The target is subunit F of a bacterial V-type ATP synthase, and the binder is an antibody Fv with heavy (HC) and light (LC) chains, each numbered sequentially. All structures and binding changes here are computed, not measured.

Target: MKLAIIGERDFIWGFKGVGFSIFPVSDSSQVARALDAIGKGDYSLVYITETFAKAFLEKIDEVSKMAKVDITIIPGIQEKKLGLEKLRKIAIRAVGADIFSESQGVG

Starting design: VH: QVQLVQSGAEVKKPGASVKVSCKVSGYLSTNSIIHWVRQAPGKGLEWMGGFVRIYGNAIYAQKFQGRVTMTEDTSTDTAYMELSSLRSEDTAVYYCATDDYKGPKTIPFDPWGQGTLVTVSS VL: QSVVTQPPSVSAAPGQKVTISCSGSSSNIDYSGVSWYQQLPGTAPKLLIYDNNKRPSGIPDRFSGSKSGTSATLGITGLQTGDEADYYCGTDDYELQAYVFGGGTKLTVL

Folding the sequences together gives this model.
Amino acid sequence: MKLAIIGERDFIWGFKGVGFSIFPVSDSSQVARALDAIGKGDYSLVYITETFAKAFLEKIDEVSKMAKVDITIIPGIQEKKLGLEKLRKIAIRAVGADIFSESQGVG
Amino acid sequence: QVQLVQSGAEVKKPGASVKVSCKVSGYLSTNSIIHWVRQAPGKGLEWMGGFVRIYGNAIYAQKFQGRVTMTEDTSTDTAYMELSSLRSEDTAVYYCATDDYKGPKTIPFDPWGQGTLVTVSS
Amino acid sequence: QSVVTQPPSVSAAPGQKVTISCSGSSSNIDYSGVSWYQQLPGTAPKLLIYDNNKRPSGIPDRFSGSKSGTSATLGITGLQTGDEADYYCGTDDYELQAYVFGGGTKLTVL
Repeated sequence: MKLAIIGERDFIWGFKGVGFSIFPVSDSSQVARALDAIGKGDYSLVYITETFAKAFLEKIDEVSKMAKVDITIIPGIQEKKLGLEKLRKIAIRAVGADIFSESQGVG
Repeated sequence: QVQLVQSGAEVKKPGASVKVSCKVSGYLSTNSIIHWVRQAPGKGLEWMGGFVRIYGNAIYAQKFQGRVTMTEDTSTDTAYMELSSLRSEDTAVYYCATDDYKGPKTIPFDPWGQGTLVTVSS
Repeated sequence: QSVVTQPPSVSAAPGQKVTISCSGSSSNIDYSGVSWYQQLPGTAPKLLIYDNNKRPSGIPDRFSGSKSGTSATLGITGLQTGDEADYYCGTDDYELQAYVFGGGTKLTVL
């Protein structure tokens, strides 16, 4: 199972520590290029932060259908310190039973 | 106005560890990353990794994975980079640098610390 | 060896224009915003340009940046002897999952 996240650089880099490929973006041209890279990859699930998702809903739908990848919008960055526990909860929600099954079964 | 002040020069023997500090003065957003970059004498800049303040974890360049630890003590606003199993090729100036968080338009690597020379010699 | 390359040196006379190139790939320069850093002798690097062409506060407009495809360029006009320094480009690389610097370019002002 291959995971990616698209969003604000400082918000998303921590997700690498829990197995995500990181696609940092700061403007619309980067979002479009990140979605194109997702479309050419073999990702199973992709998060995109809501900051960047709203302007790209049609592109997200197109890429999701074409590449057969689940692209899920998540909340953007906040000023609060979130901690590793929150990062794990977000990652667990992304991977659902598949990572839990893999962690418990494969070891 | 954010400023980064690093600990003083260190001389180490091969096999030892070094821990460089980077004191943050001024307000630095919890959404910022504190990066560590090194530069061997006469060579270019090499990104080592970054501490992700919002989550309290670090991301390391593959070359340093297993030898480096990056942390922050929020009670003193001080970031640390510890490099273990030192070799002579680890002789370098070590810099901390931060992103200036501005949401989607974050300004990267601004400001930088003054650098810390670490010399590894037998 | 950096996946992003720069010429090792460039030179020009005071008052002239110089350009410094930074060549990469679809996973770095073509994808991500490019930054440029100036390192004066014996000092820490200093951000000159970010997000391809933006100047942070305090950087004069004789420094400029541009990007086309997998190539980025730093331009310096009205060259001064104080511009003699090493210059680095930098950007994210989504294949390496890391930040990468170019190899650096030494600017000599003659």

The HC sits over the target helix carrying Arg9, Asp10, Trp13 and Gly14, and reaches the stretch from Ile77 to Leu87. The LC covers the target strand from Ser21 to Pro24 and the neighboring helix bearing Arg33, Ala34 and Ala37. This design is the first parent sequence, the baseline for comparison until a mutant replaces it.

## Mutant 1: HC V52L

Logged HC V52L. Predicted affinity for the target: greatly worsened. In the parent sequence, HC Val52 in CDR-H2 rests against target Trp13 and Gly14. Leucine may be too long for a spot so close to the helix, but the mutant cannot be placed reliably enough to tell. Valine stays.

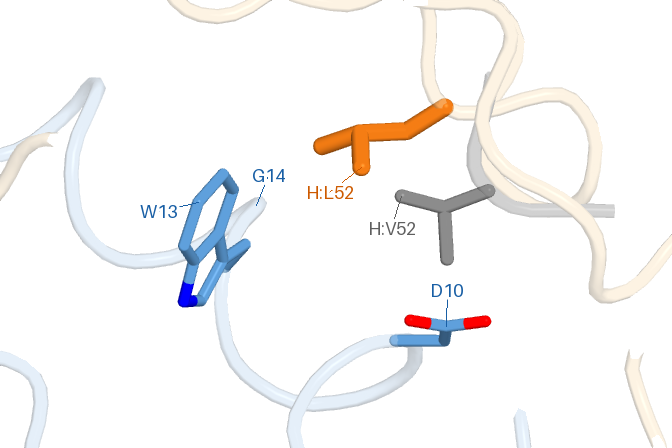
HC V52L beside target Asp10, Trp13 and Gly14, with the old side chain gray, the new one orange and target residues blue. Here and below, any dashes link polar atoms that lie close in one sampled model; some don't hold up in repeat predictions, and the text doesn't count them.

## Mutant 2: HC N31G, N57S, P104V and LC Y31F

Computed for HC N31G, N57S and P104V with LC Y31F: much weaker binding. Originally, HC Asn31 and Asn57 hydrogen-bond to the backbone of target Gln78 and Gly14, respectively, HC Pro104 touches target Phe52, and LC Tyr31 lies against target Phe23, Arg33 and Ala34. With no trustworthy pose and four simultaneous mutations, the cause is unresolved. None is kept.

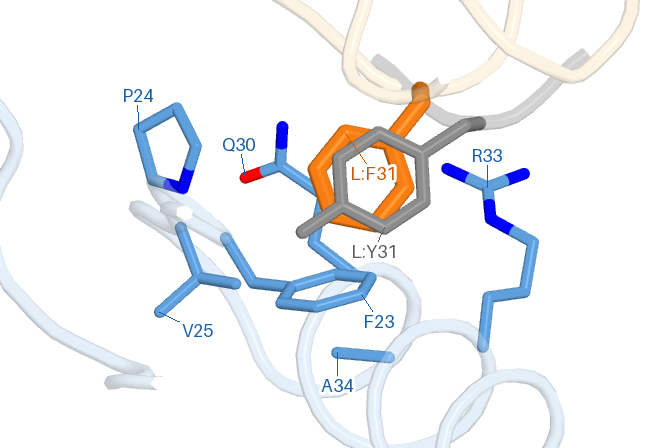
LC Y31F near target Phe23, Pro24, Arg33 and Ala34.

## Mutant 3: HC N57H and LC Q97L

Summary line: HC N57H with LC Q97L, and predicted binding. Direction: sharply downward. LC Gln97 in CDR-L3 nestles against target Lys16, Ser21 and Ile22 and hydrogen-bonds to the Ile22 backbone. A leucine side chain cannot make that bond, and histidine may disturb the one from HC Asn57 to target Gly14. Either could matter, but the pose is uncertain. Both are dropped.

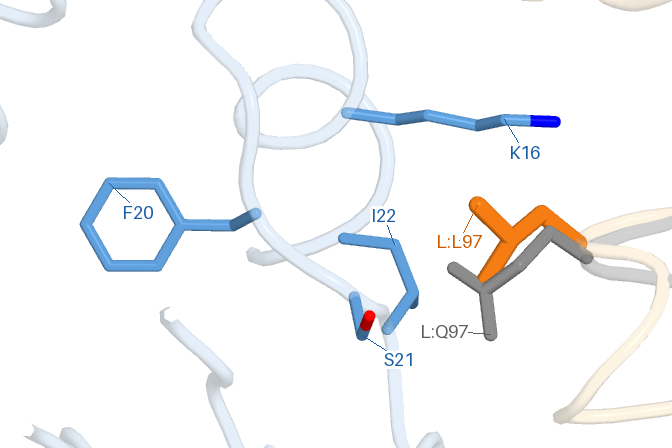
LC Q97L, overlaid on the parent sequence's pose, near target Lys16, Ser21 and Ile22.

## Mutant 4: HC Y27H and LC D92F

Owing to HC Y27H and LC D92F, the modelled complex strengthens. HC His27 loses the tyrosine's hydrogen bond to target Glu79. LC position 92 trades a salt bridge with target Arg9 for phenylalanine contacts with target Trp13, Ile22 and Pro24. The binder shifts, bringing LC Tyr99 onto target Trp13 and moving HC Val52 off it. Covering that nonpolar patch plausibly outweighs the lost polar bonds, though neither mutation is tested alone. This becomes the parent sequence.

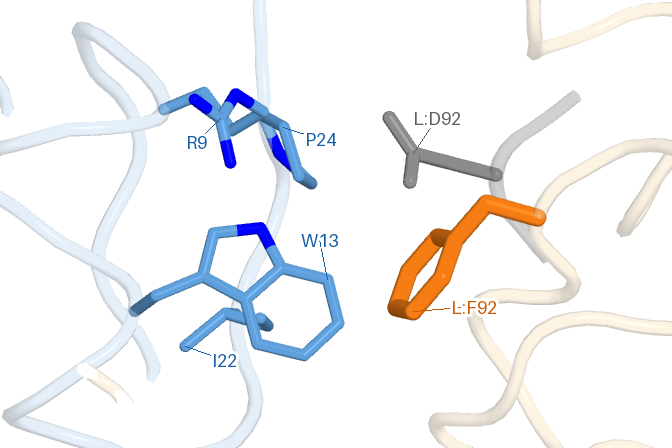
LC D92F among target Arg9, Trp13, Ile22 and Pro24.

## Mutant 5: LC Y31F

Logged LC Y31F, on its own. Predicted affinity: improved. Removing the hydroxyl from this CDR-L1 residue ends its hydrogen bonds to the backbone of target Phe23 and Pro24. The ring stays against target Phe23, Arg33 and Ala34 and now also rests on Pro24 and Val25, suggesting that it settles better into this largely nonpolar site. The mutation is carried forward.

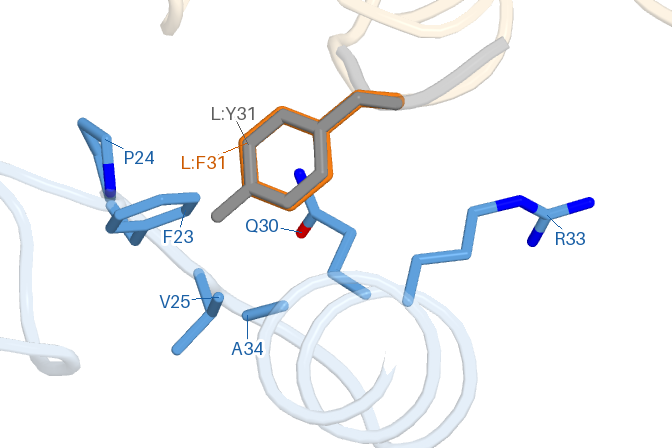
LC Y31F against target Phe23, Pro24, Val25, Arg33 and Ala34.

## Mutant 6: HC N31P and N57Q

Computed for HC N31P and N57Q: essentially unaltered binding. Proline touches target Asp10 just as asparagine does. At HC position 57, contact with target Leu84 gives way to a faint brush with Gly14. Little appears to depend on either asparagine in this pose, and the parent sequence stands.

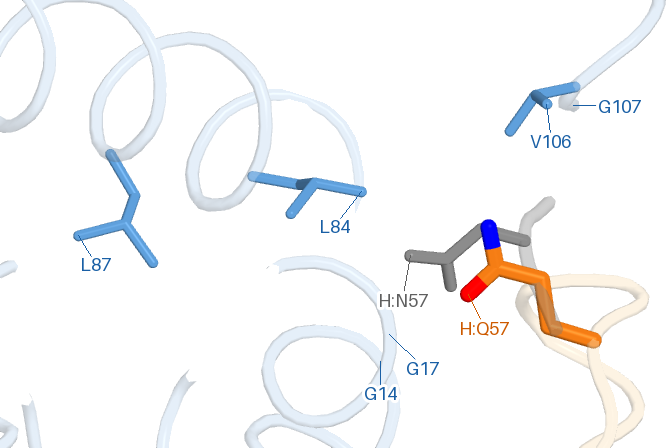
HC N57Q near target Gly14, Gly17 and Leu84.

## Mutant 7: HC H35F and LC F31S

Summary line: HC H35F with LC F31S, and predicted binding. Direction: about level. HC His35 only grazes target Arg9, and phenylalanine there finds no steady partner. LC Ser31 keeps only target Arg33 from the ring's broad footprint. New contacts from HC Val52 to target Gly14 and from HC Ile54 to target Leu82 and Gly83 may compensate. Neither mutation is adopted.

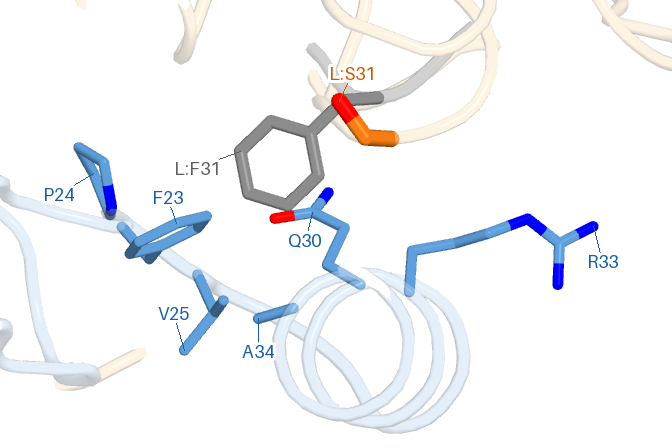
LC F31S beside target Phe23, Pro24, Val25, Arg33 and Ala34.

## Mutant 8: HC Y55R

Owing to HC Y55R, the modelled complex weakens. HC Tyr55 in CDR-H2 lies against target Phe11, Gly14, Leu82 and Leu87. Arginine keeps the hydrogen bond to the Phe11 backbone and adds one to the backbone of target Glu79, but gives up the ring's nonpolar contacts. That exchange seems unfavorable in this parent sequence, which retains tyrosine.

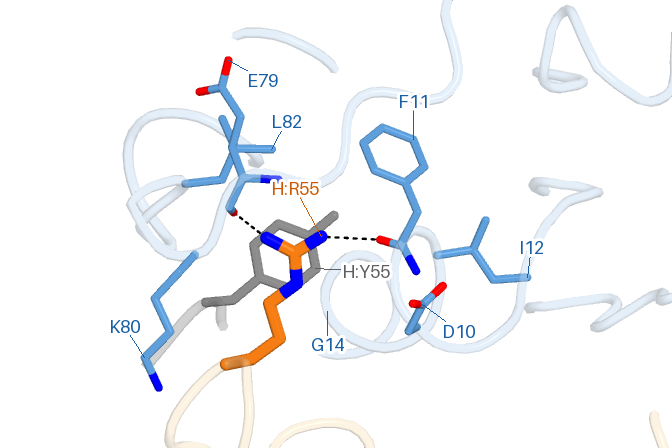
HC Y55R near target Phe11, Gly14, Glu79 and Leu82.

## Mutant 9: HC G56P

Logged HC G56P. Predicted affinity: improved. Neither residue touches the target consistently, so the effect is probably indirect, with proline restricting the shape of CDR-H2. HC Gly50 gains a backbone hydrogen bond to target Trp13 and HC Ile33 meets target Arg9, although LC Phe92 leaves Trp13 and LC Asp51 approaches the like-charged target Asp27. Proline enters the parent sequence.

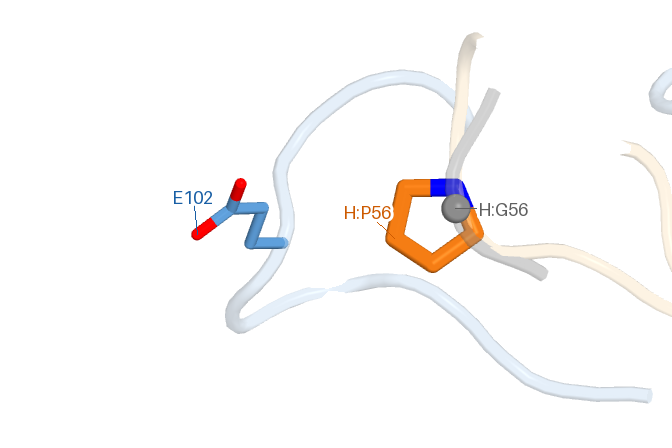
HC G56P, with the earlier binder overlaid on the new pose and target Glu102 shown.

## Mutant 10: LC F31M

Computed for LC F31M: far weaker binding. Methionine keeps target Phe23, Arg33 and Ala34 and reaches Ala37, but loses Pro24 and Val25. Those losses alone hardly explain the drop, since serine loses more in mutant 7 without a net cost. Elsewhere, HC Asp99 moves close to target Asp10, a repulsion that may contribute. Phenylalanine stays.

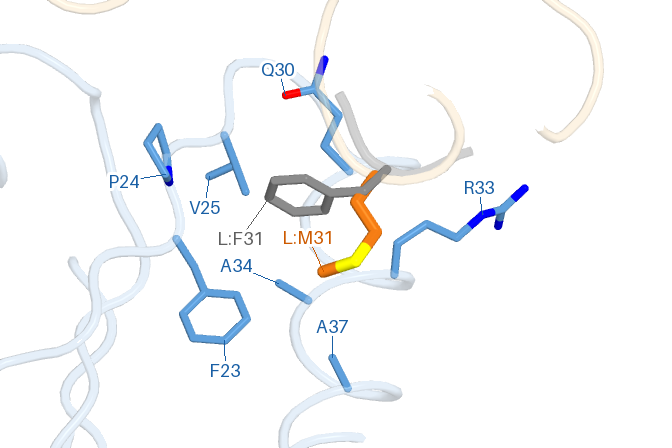
LC F31M beside target Phe23, Pro24, Val25, Ala34 and Ala37.

## Mutant 11: HC G50F and Y55I

Summary line: HC G50F with Y55I, and predicted binding. Direction: steeply downward. HC Phe50 presses on target Trp13 in place of glycine's backbone hydrogen bond, while HC Ile55 loses target Phe11 and keeps only Gly14. The binder shifts, and HC Trp47 and Ile59 both lose Trp13. The added ring may crowd the tryptophan's niche, though the two effects cannot be separated. Both mutations are discarded.

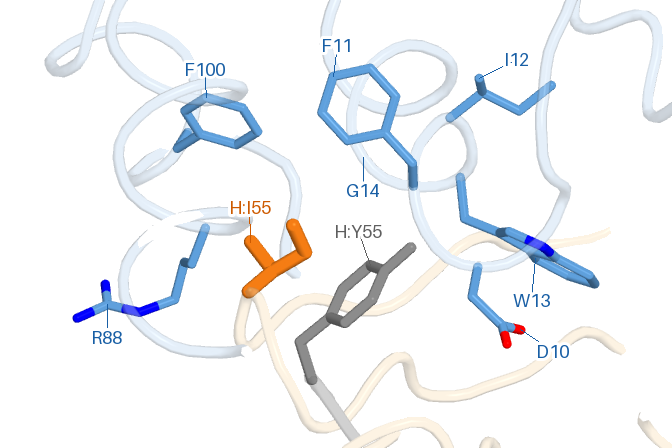
HC Y55I near target Phe11, Trp13 and Gly14.

## Mutant 12: HC N31P, Y55R, N57Q and LC S32G

Owing to HC N31P, Y55R and N57Q with LC S32G, the modelled complex strengthens. HC Pro31 keeps the contact with target Asp10. HC Arg55 gives up target Phe11 and Gly14 and merely skims Leu87. HC Gln57 and LC Gly32, like their predecessors, are marginal, near target Gly17 and Gln30 respectively.

These contacts do not explain the gain. LC Asp51 moves away from target Asp27, which may help, but HC Gly50 loses its bond to target Trp13. The three HC mutations give no benefit in mutants 6 and 8, so their context, now including HC Pro56 and LC Gly32, may matter. All four are carried forward.

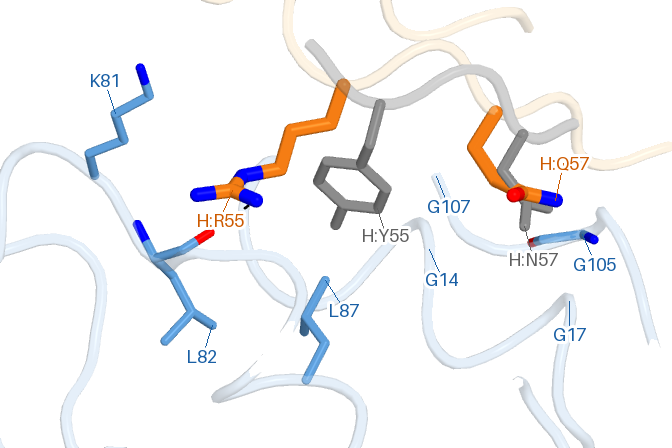
HC Y55R and N57Q near target Gly14, Gly17 and Leu87.

## Mutant 13: HC I33H

Logged HC I33H. Predicted affinity: roughly maintained. Histidine at this CDR-H1 position preserves isoleucine's contacts with target Arg9 and Trp13 and adds hydrogen bonds to target Arg9 and Asp10. Those bonds may only repay the cost of stripping water from polar groups. Isoleucine stays.

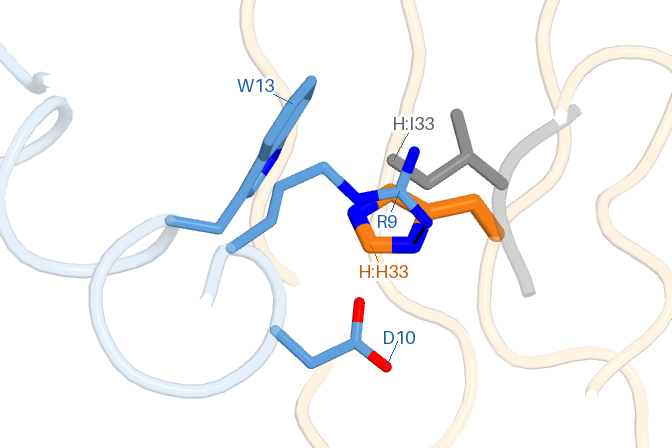
HC I33H against target Arg9, Asp10 and Trp13.

## Mutant 14: LC Y94S

Computed for LC Y94S: much weaker binding. LC Tyr94 in CDR-L3 spans target Phe23 and Ala37, whereas serine reaches only Phe23. The large ring probably covers nonpolar surface between strand and helix that a small polar side chain leaves open. Tyrosine is retained.

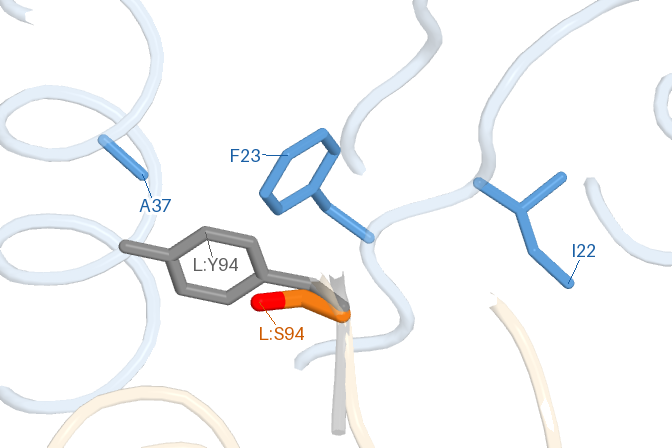
LC Y94S near target Ile22, Phe23 and Ala37.

## Mutant 15: HC I54E and T106I

Summary line: HC I54E with T106I, and predicted binding. Direction: upward. HC position 54 has no stable target partner before or after. In CDR-H3, Ile106 rests against target Arg9, which threonine only grazes. The pose adjusts: HC Tyr101 hydrogen-bonds to Arg9, HC Lys105 forms a salt bridge with target Asp27, and HC Gly50 regains target Trp13. Closer CDR-H3 engagement is a plausible explanation, but the credit belongs to the pair. Both join the parent sequence.

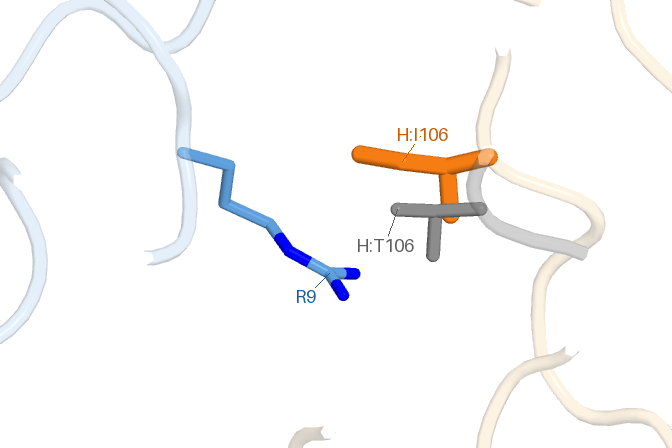
HC T106I beside target Arg9.

## Mutant 16: LC F92D and Y99M

Owing to LC F92D and Y99M, the modelled complex weakens greatly. LC Asp92 restores the salt bridge to target Arg9 and still touches Pro24, but loses Ile22. LC Met99 touches Arg9 without the tyrosine's hydrogen bond and no longer meets target Trp13. The binder shifts, HC Tyr101 loses its bond to Arg9, and HC Asp99 nears target Asp10. The salt bridge apparently cannot make up for two missing rings. Neither mutation is kept.

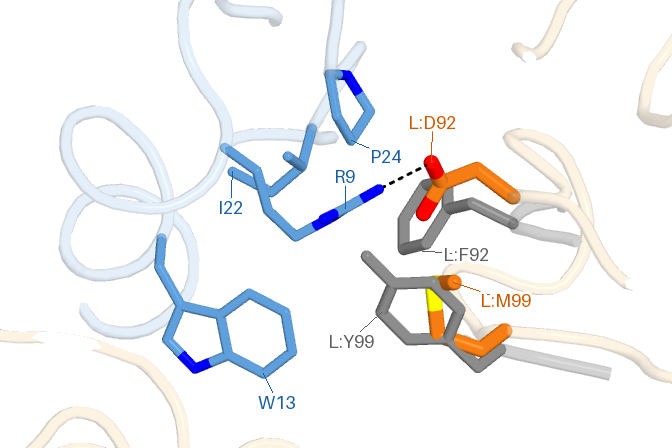
LC F92D and Y99M among target Arg9, Trp13, Ile22 and Pro24.

## Final design

Mutant 15 is the best overall, with a confidently modelled interface and predicted binding far stronger than at the start. It carries HC Y27H, N31P, I54E, Y55R, G56P, N57Q and T106I, plus LC Y31F, S32G and D92F.

Final sequence: VH: QVQLVQSGAEVKKPGASVKVSCKVSGHLSTPSIIHWVRQAPGKGLEWMGGFVRERPQAIYAQKFQGRVTMTEDTSTDTAYMELSSLRSEDTAVYYCATDDYKGPKIIPFDPWGQGTLVTVSS VL: QSVVTQPPSVSAAPGQKVTISCSGSSSNIDFGGVSWYQQLPGTAPKLLIYDNNKRPSGIPDRFSGSKSGTSATLGITGLQTGDEADYYCGTFDYELQAYVFGGGTKLTVL

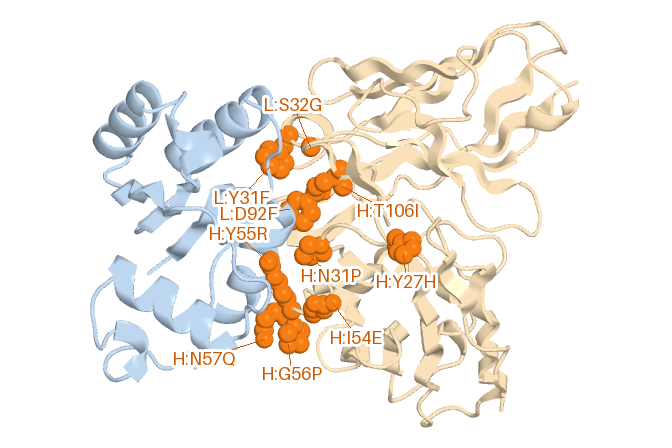
The final complex, with the target pale blue, the binder pale orange and side chains that differ from the start as orange spheres.

## What the target wants

The predictions favor aromatic LC residues over the nonpolar surface around target Ile22, Phe23, Pro24, Ala34 and Ala37. Single mutations support phenylalanine over tyrosine or methionine at LC position 31, and tyrosine over serine at 94. LC Phe92 and Tyr99 are supported only by paired mutations, as is LC Gln97, whose amide can bond to the target strand's backbone.

Target Trp13 is enclosed by HC Ile33, Trp47, Val52 and Ile59 and LC Tyr99. Here the models favor keeping valine at HC position 52 and probably glycine at 50, with proline at 56 apparently shaping the loop. Target Arg9 takes mixed chemistry: a salt bridge from HC Asp99, hydrogen bonds from HC Tyr101 and LC Tyr99, and nonpolar contact from HC Ile33 and Ile106. HC Lys105 and LC Asp30 pair with target Asp27 and Arg33, respectively.

The predictions argue against adding bulk at HC positions 50 and 52, replacing the CDR-L3 rings, and, more tentatively, pushing HC Asp99 toward target Asp10. Extra hydrogen bonds alone bring no assured gain, and the value of arginine at HC position 55 appears to depend on the surrounding sequence.